The target was the RAD1 homolog (S. pombe) from Euacanthomorphacea.

Target sequence: MPLSTQSQADDEQYVLVASLDNARNLSNILKAITFKDHAIFSATPNGLKVTVEDSKCLQANAFIQAEIFQEFTIRDDLVGFQVNLTVLLDCLNIFGGSTVPGVSTALRMCYKGYGYPLTLFLEEGGVVTVVNIWKFWKCSL

Starting nanobody, numbered sequentially along the chain: EVQLVESGGGLVQAGESLRLSCAASGSLDDIFMMGWYRQPPGKQREGVAAIYSIDLPQYAESVKGRFAISKANAKNTVYLQMNSLRPEDTAVYYCKVEWDDDDYWGQGTQVTVSS

All structures and all shifts in binding described here were computed, and none was checked by experiment.

## Design 1: S53R

S53R, in the binder's CDR2, underperformed the starting nanobody in silico. The serine had donated or accepted a hydrogen bond at target E53, but with arginine the complex could not be modelled reliably. Although a positive charge beside a glutamate looks attractive, the site may have room only for a short side chain. The starting sequence remained the incumbent.

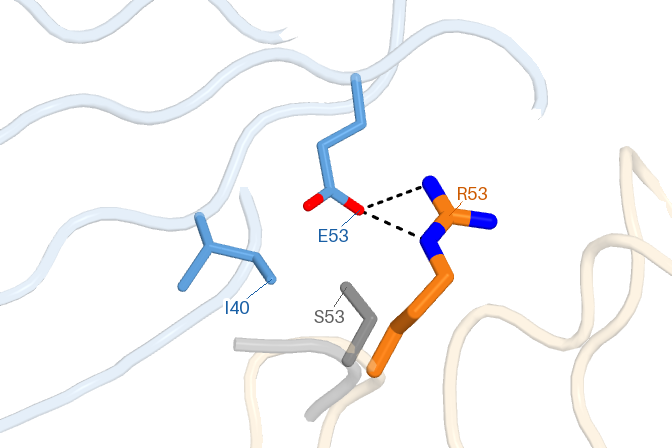
S53R is shown with target I40 and E53, with the old side chain in gray, the new one in orange and target residues in blue. Here and below, any dashes link polar atoms that lie close in one sampled model; a bond that most other predictions lack is treated as absent in the text.

## Design 2: I54M+E98D

Predicted affinity was far lower with I54M+E98D, and neither change was kept. In the incumbent, I54 of CDR2 lay against target I40 and T51, while E98 of CDR3 hydrogen-bonded to target Q82 and formed a salt bridge with K135. The variant gave no dependable binding geometry. Methionine is longer and more flexible than isoleucine, and aspartate has less reach than glutamate, so either or both could have been responsible.

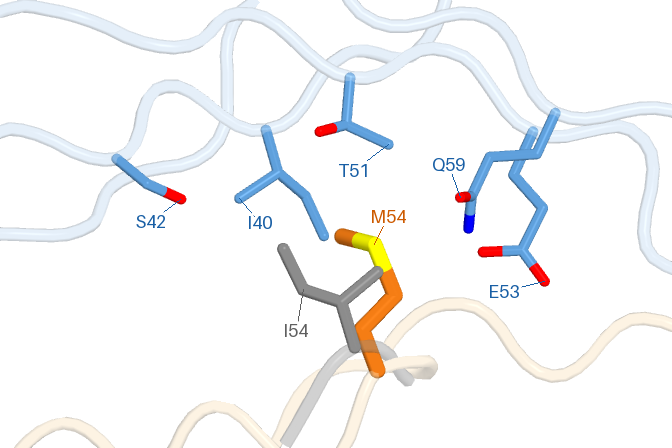
I54M is shown with target I40, S42, T51, E53 and Q59.

## Design 3: Q58W

The CDR2 change Q58W was predicted to diminish binding sharply and was dropped. Binder Q58 had rested against target G80 and Y114, hydrogen-bonding to the G80 backbone and to Y111. Where the tryptophan would sit was uncertain, but its bulky ring probably could not reproduce those polar contacts in the same space.

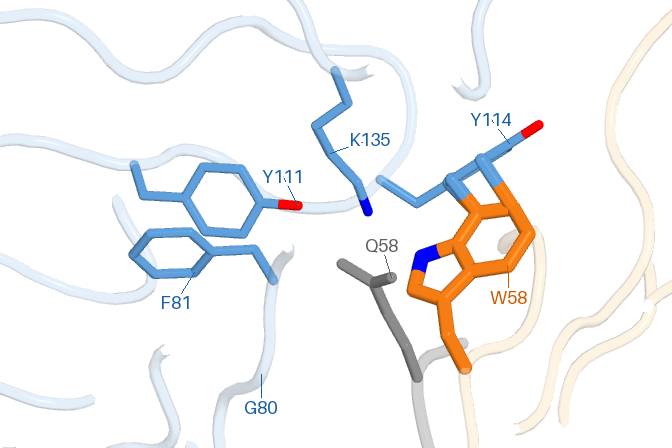
Q58W is shown with target G80, F81, Y111, Y114 and K135.

## Design 4: Q58L

Q58L also underperformed the incumbent in silico, though less severely than tryptophan, and was not retained. No trustworthy model of the complex emerged. Leucine is close to glutamine in size, yet its side chain cannot hydrogen-bond to target G80 or Y111, which suggested that polarity mattered here as well as bulk.

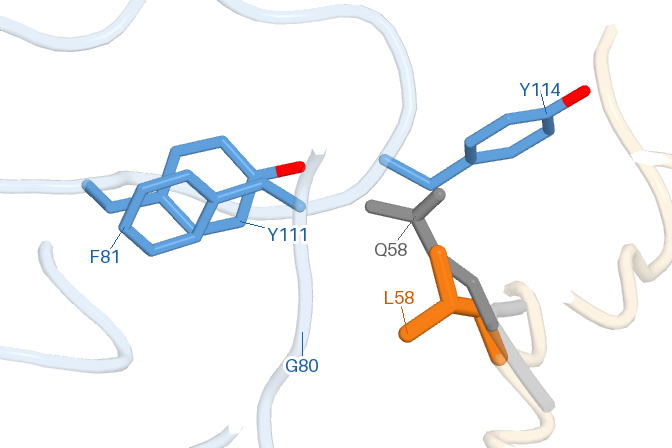
Q58L is shown with target G80, F81, Y111 and Y114.

## Design 5: S53K

With S53K, predicted affinity was lower, so serine stayed. The binder could not be placed with confidence, leaving no evidence that a salt bridge replaced the hydrogen bond to target E53. Both long, positive side chains had now fared worse than serine, consistent with a preference for a small polar group.

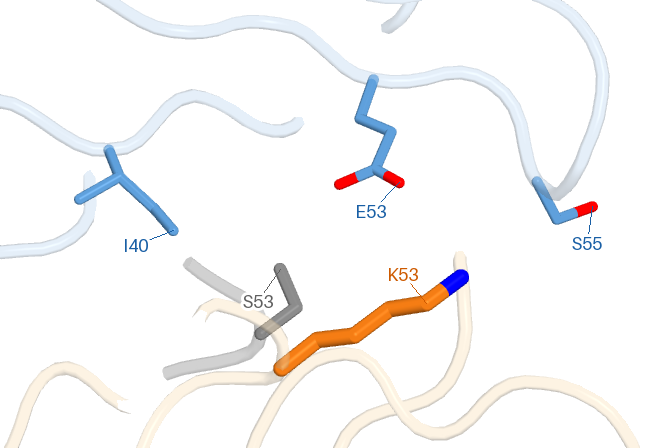
S53K is shown with target I40, E53 and S55.

## Design 6: Q58F+E98Y

Q58F+E98Y underperformed by a wide margin in silico and was discarded. It removed the amide that bonded to target G80 and Y111, along with the carboxylate that engaged target Q82 and K135. The model was too uncertain to assign contacts to either ring. The earlier losses at binder position 58 made phenylalanine a plausible cause, but its effect was not separated from that of E98Y.

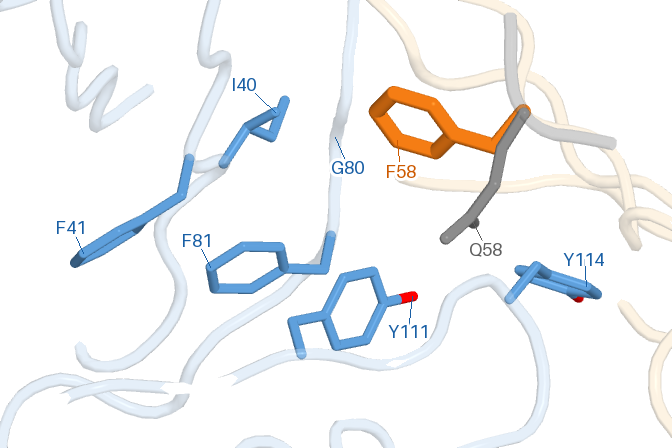
Q58F is shown with target I40, F41, G80, F81, Y111 and Y114.

## Design 7: I54T

I54T was predicted to boost binding, and this design became the incumbent. Isoleucine had touched target I40 and T51, whereas threonine kept only I40 in this model. The contacts therefore did not explain the gain. Threonine preserves the branched shape while being smaller and more polar, which may suit a surface that mixes hydrophobic and hydroxyl-bearing residues.

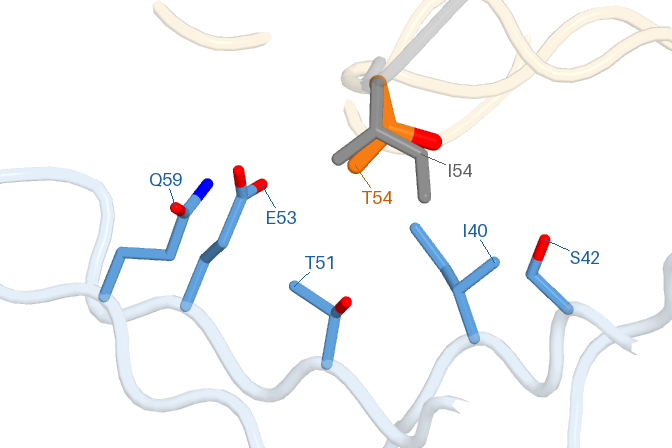
I54T is shown with target I40, S42, T51, E53 and Q59.

## Design 8: Q58D

Adding Q58D gave much higher predicted affinity, and the change was carried forward with I54T. Aspartate gave up glutamine's hydrogen bond to the target G80 backbone but kept the one to Y111, and it stayed against G80, F81 and Y114. It also settled against target Y111 and gained a hydrogen bond to the Y114 backbone.

Next to it, binder Y59 formed a new backbone-to-backbone hydrogen bond with target Y114. The shorter polar side chain probably let this stretch of CDR2 fit more closely while still accepting hydrogen bonds, a combination that leucine and the aromatic residues could not offer.

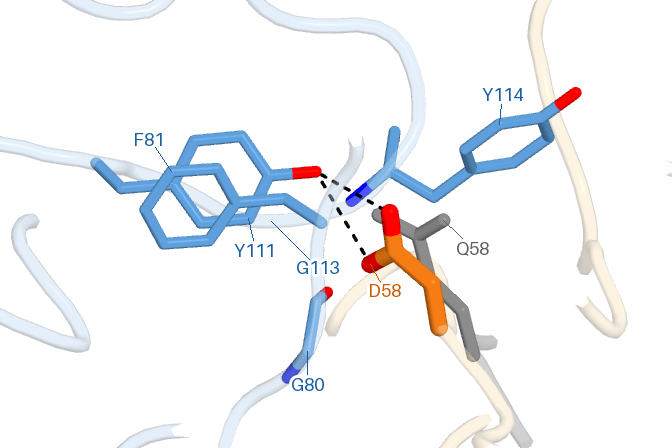
Q58D is shown with target G80, F81, Y111, G113 and Y114.

## Design 9: F32T+M33E

The CDR1 pair F32T+M33E outperformed the incumbent in silico and replaced it. Binder F32 had lain across target H38, I40 and Q82, while threonine only grazed H38 and Q82. Position 33 went the other way. Methionine had made marginal contact with target Q82 and Y114, but glutamate hydrogen-bonded to both, pressed against Y114 and formed a salt bridge with K135.

Elsewhere, binder D101 gained a hydrogen bond to target H38, while those from binder Y37 to target Y114 and from binder Y52 to the target Q82 backbone disappeared. The polar network around E33 may have outweighed these losses, although neither change was tried alone.

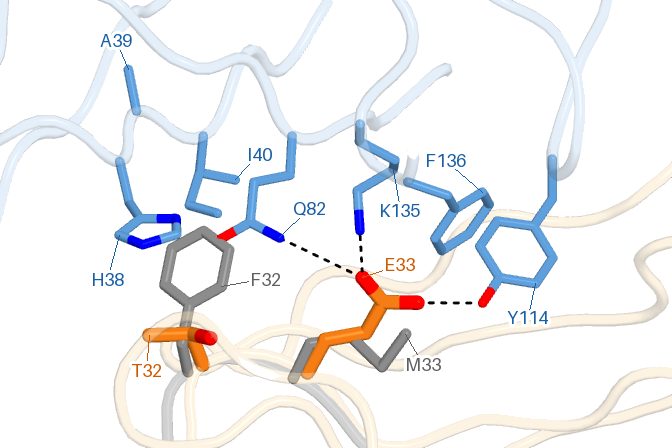
F32T+M33E is shown with target H38, I40, Q82, Y114 and K135.

## Design 10: Y52R+D101S

Predicted affinity fell steeply with Y52R+D101S, and the incumbent stood. The ring of binder Y52 had covered target I40, F81 and Q82. D101, in CDR3, had hydrogen-bonded to target H38 while lying near the like charge of D37. No reliable complex was obtained for the variant. Losing an aromatic ring from a largely hydrophobic patch could have cost more than any relief of repulsion returned, but the two effects could not be separated.

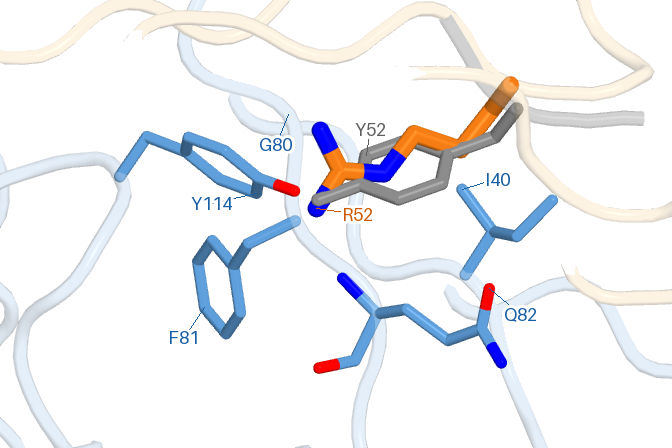
Y52R is shown with target I40, G80, F81, Q82 and Y114.

## Design 11: D58Q

The reversion D58Q was predicted to diminish binding greatly, so aspartate was retained. Glutamine still touched target G80 and Y114 but lacked aspartate's hydrogen bonds to Y111 and the Y114 backbone. Binder E33 and Y37 also lost their hold on target Y114. This supported the inference that D58 helped seat a whole group of binder residues around that tyrosine.

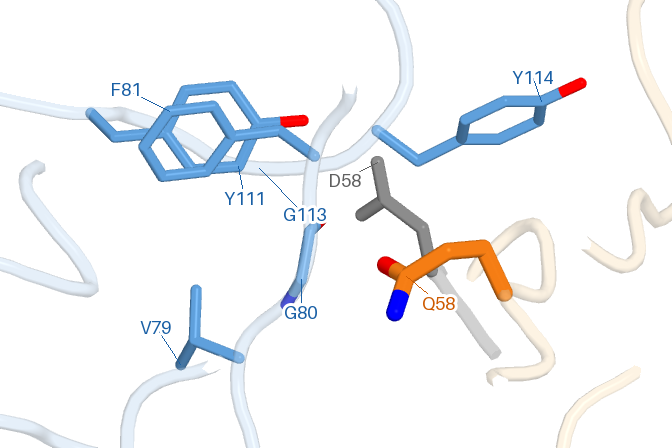
D58Q is shown with target G80, F81, Y111, G113 and Y114.

## Design 12: D103E

D103E, in CDR3, left predicted affinity about the same and was not adopted. Aspartate had only brushed target F136, and the longer glutamate made fuller contact. Binder E98 also reached F136, while binder L56 lost contact with target I40. These shifts may have cancelled out, or extra contact with F136 may be worth little.

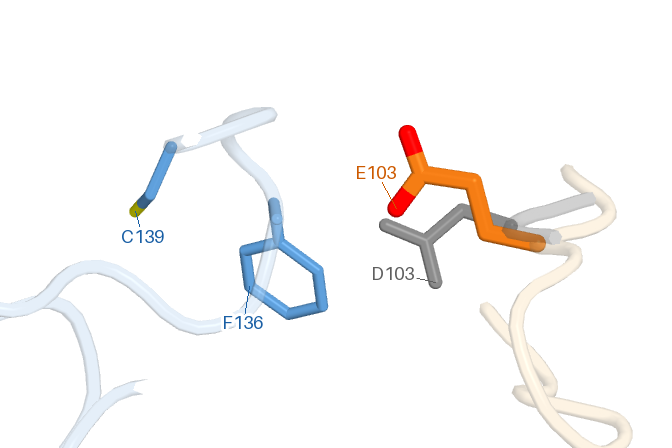
D103E is shown with target F136 and C139.

## Design 13: D101E

D101E performed about as well as the incumbent in silico and was set aside. Glutamate lost the hydrogen bond to target H38, keeping only a light touch, and no longer sat close to target D37. Giving up an attraction together with a repulsion could account for the even result.

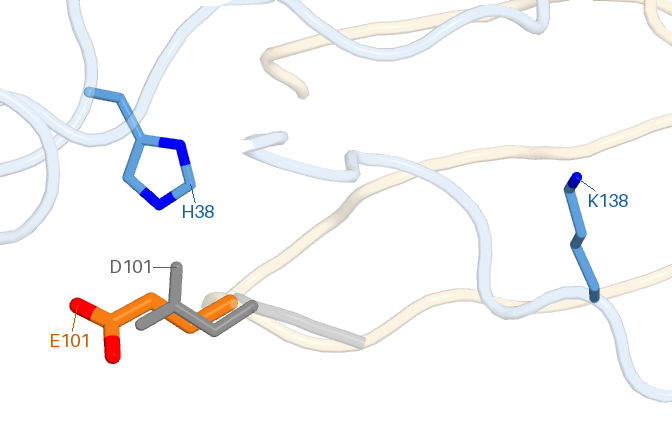
D101E is shown with target H38 and K138.

## Design 14: D58Y+D101E

D58Y+D101E underperformed heavily in silico and was rejected. Its binding arrangement could not be established. Because D101E alone had been neutral, D58Y was the likely cause. Tyrosine removed the compact carboxylate that bonded to target Y111 and the Y114 backbone, and the result matched those of the other designs with a ring at position 58.

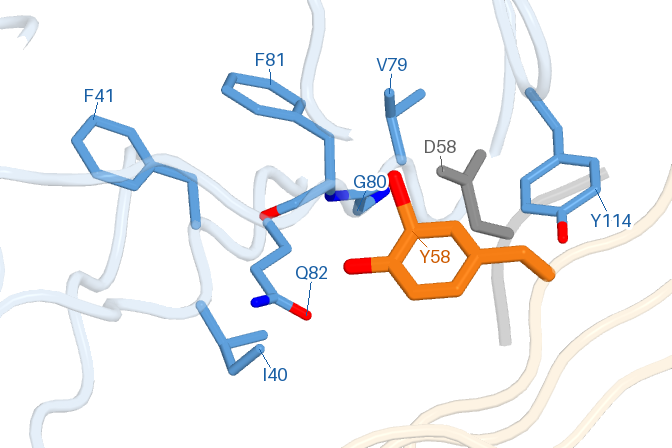
D58Y is shown with target I40, G80, F81, Q82 and Y114.

## Design 15: Y59G

Predicted affinity was lower with the CDR2 change Y59G, and tyrosine was kept. Glycine preserved the backbone-to-backbone hydrogen bond with target Y114, but neighbouring binder D58 lost its own bond to that backbone. Glycine's flexibility may have loosened the segment, suggesting that a side chain can matter even when its residue meets the target through the main chain.

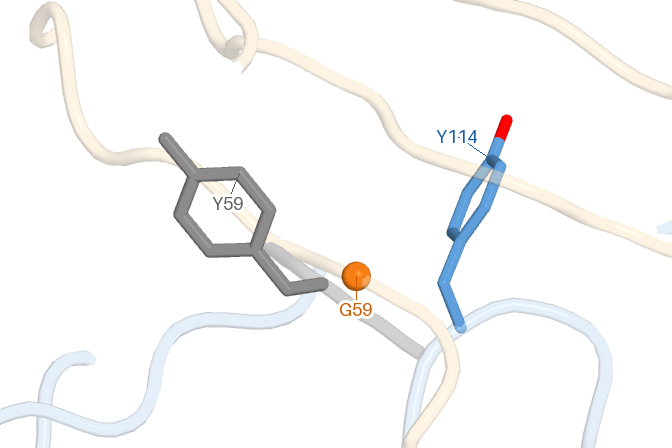
Y59G is shown with target Y114.

## Design 16: K96N

K96N, in CDR3, made no appreciable difference to predicted binding, so the incumbent remained. Lysine had leaned on target F136 while sitting near the like charge of K135. Asparagine instead hydrogen-bonded to target K138, which also gained salt bridges with binder E33 and D103 and contact with binder Y37. These apparently favorable contacts did not explain the flat outcome.

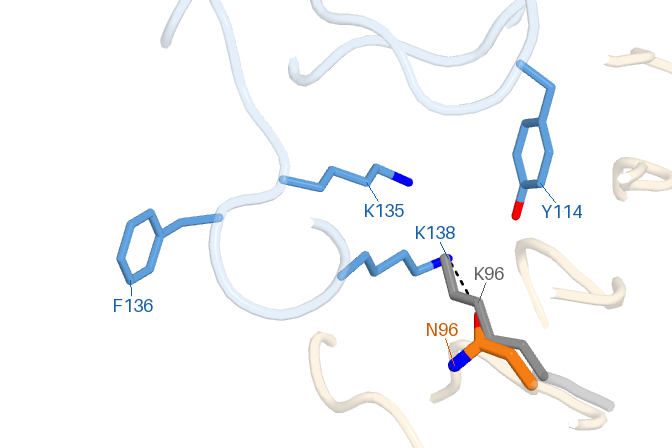
K96N is shown with target Y114, K135, F136 and K138.

## The final design and what the predictions favored

The best design overall was design 9, carrying F32T+M33E+I54T+Q58D. Its predicted affinity was far higher than that of the starting nanobody, and its interface was modelled with confidence.

Final sequence: EVQLVESGGGLVQAGESLRLSCAASGSLDDITEMGWYRQPPGKQREGVAAIYSTDLPDYAESVKGRFAISKANAKNTVYLQMNSLRPEDTAVYYCKVEWDDDDYWGQGTQVTVSS

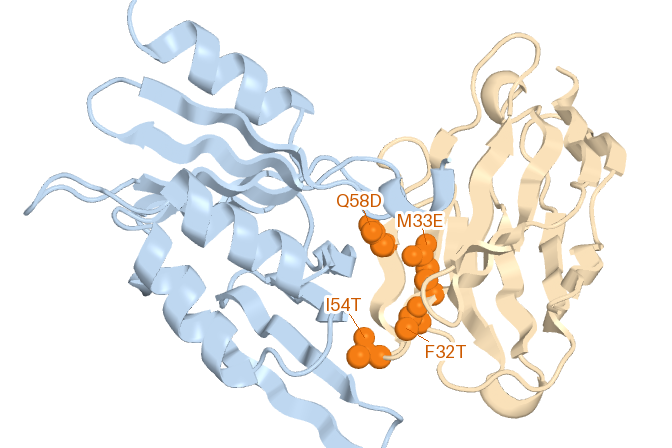
The whole final complex is shown with the target in pale blue, the binder in pale orange and the side chains that differ from the start as orange spheres.

Above all, the predictions favored a close polar fit around target Y111 and Y114. Aspartate at binder position 58 was the best-supported choice, since introducing it and reverting it both had large effects. It was flanked by the backbone pairing of binder Y59, with binder Y37 and A50 also lying against Y114. Glutamates at binder positions 33 and 98 engaged target Q82 and K135, though E33 arrived together with T32 and E98 was changed only in pairs.

Around target I40, the favored design had an aromatic ring at binder position 52, a small hydroxyl at 53 facing target E53, and threonine at 54, which touched both I40 and T51 in the final model. Binder L56 added hydrophobic contact, and framework E61 and K64 formed salt bridges with target R75 and D76, respectively, but these positions were never varied.

The predictions argued against leucine or aromatic residues at 58, long positive side chains at 53 and glycine at 59. Replacing Y52 or E98 also looked risky, on the weaker evidence of paired changes. The single changes at CDR3 positions 96, 101 and 103 were tolerated but brought no predicted gain, even where they added contacts.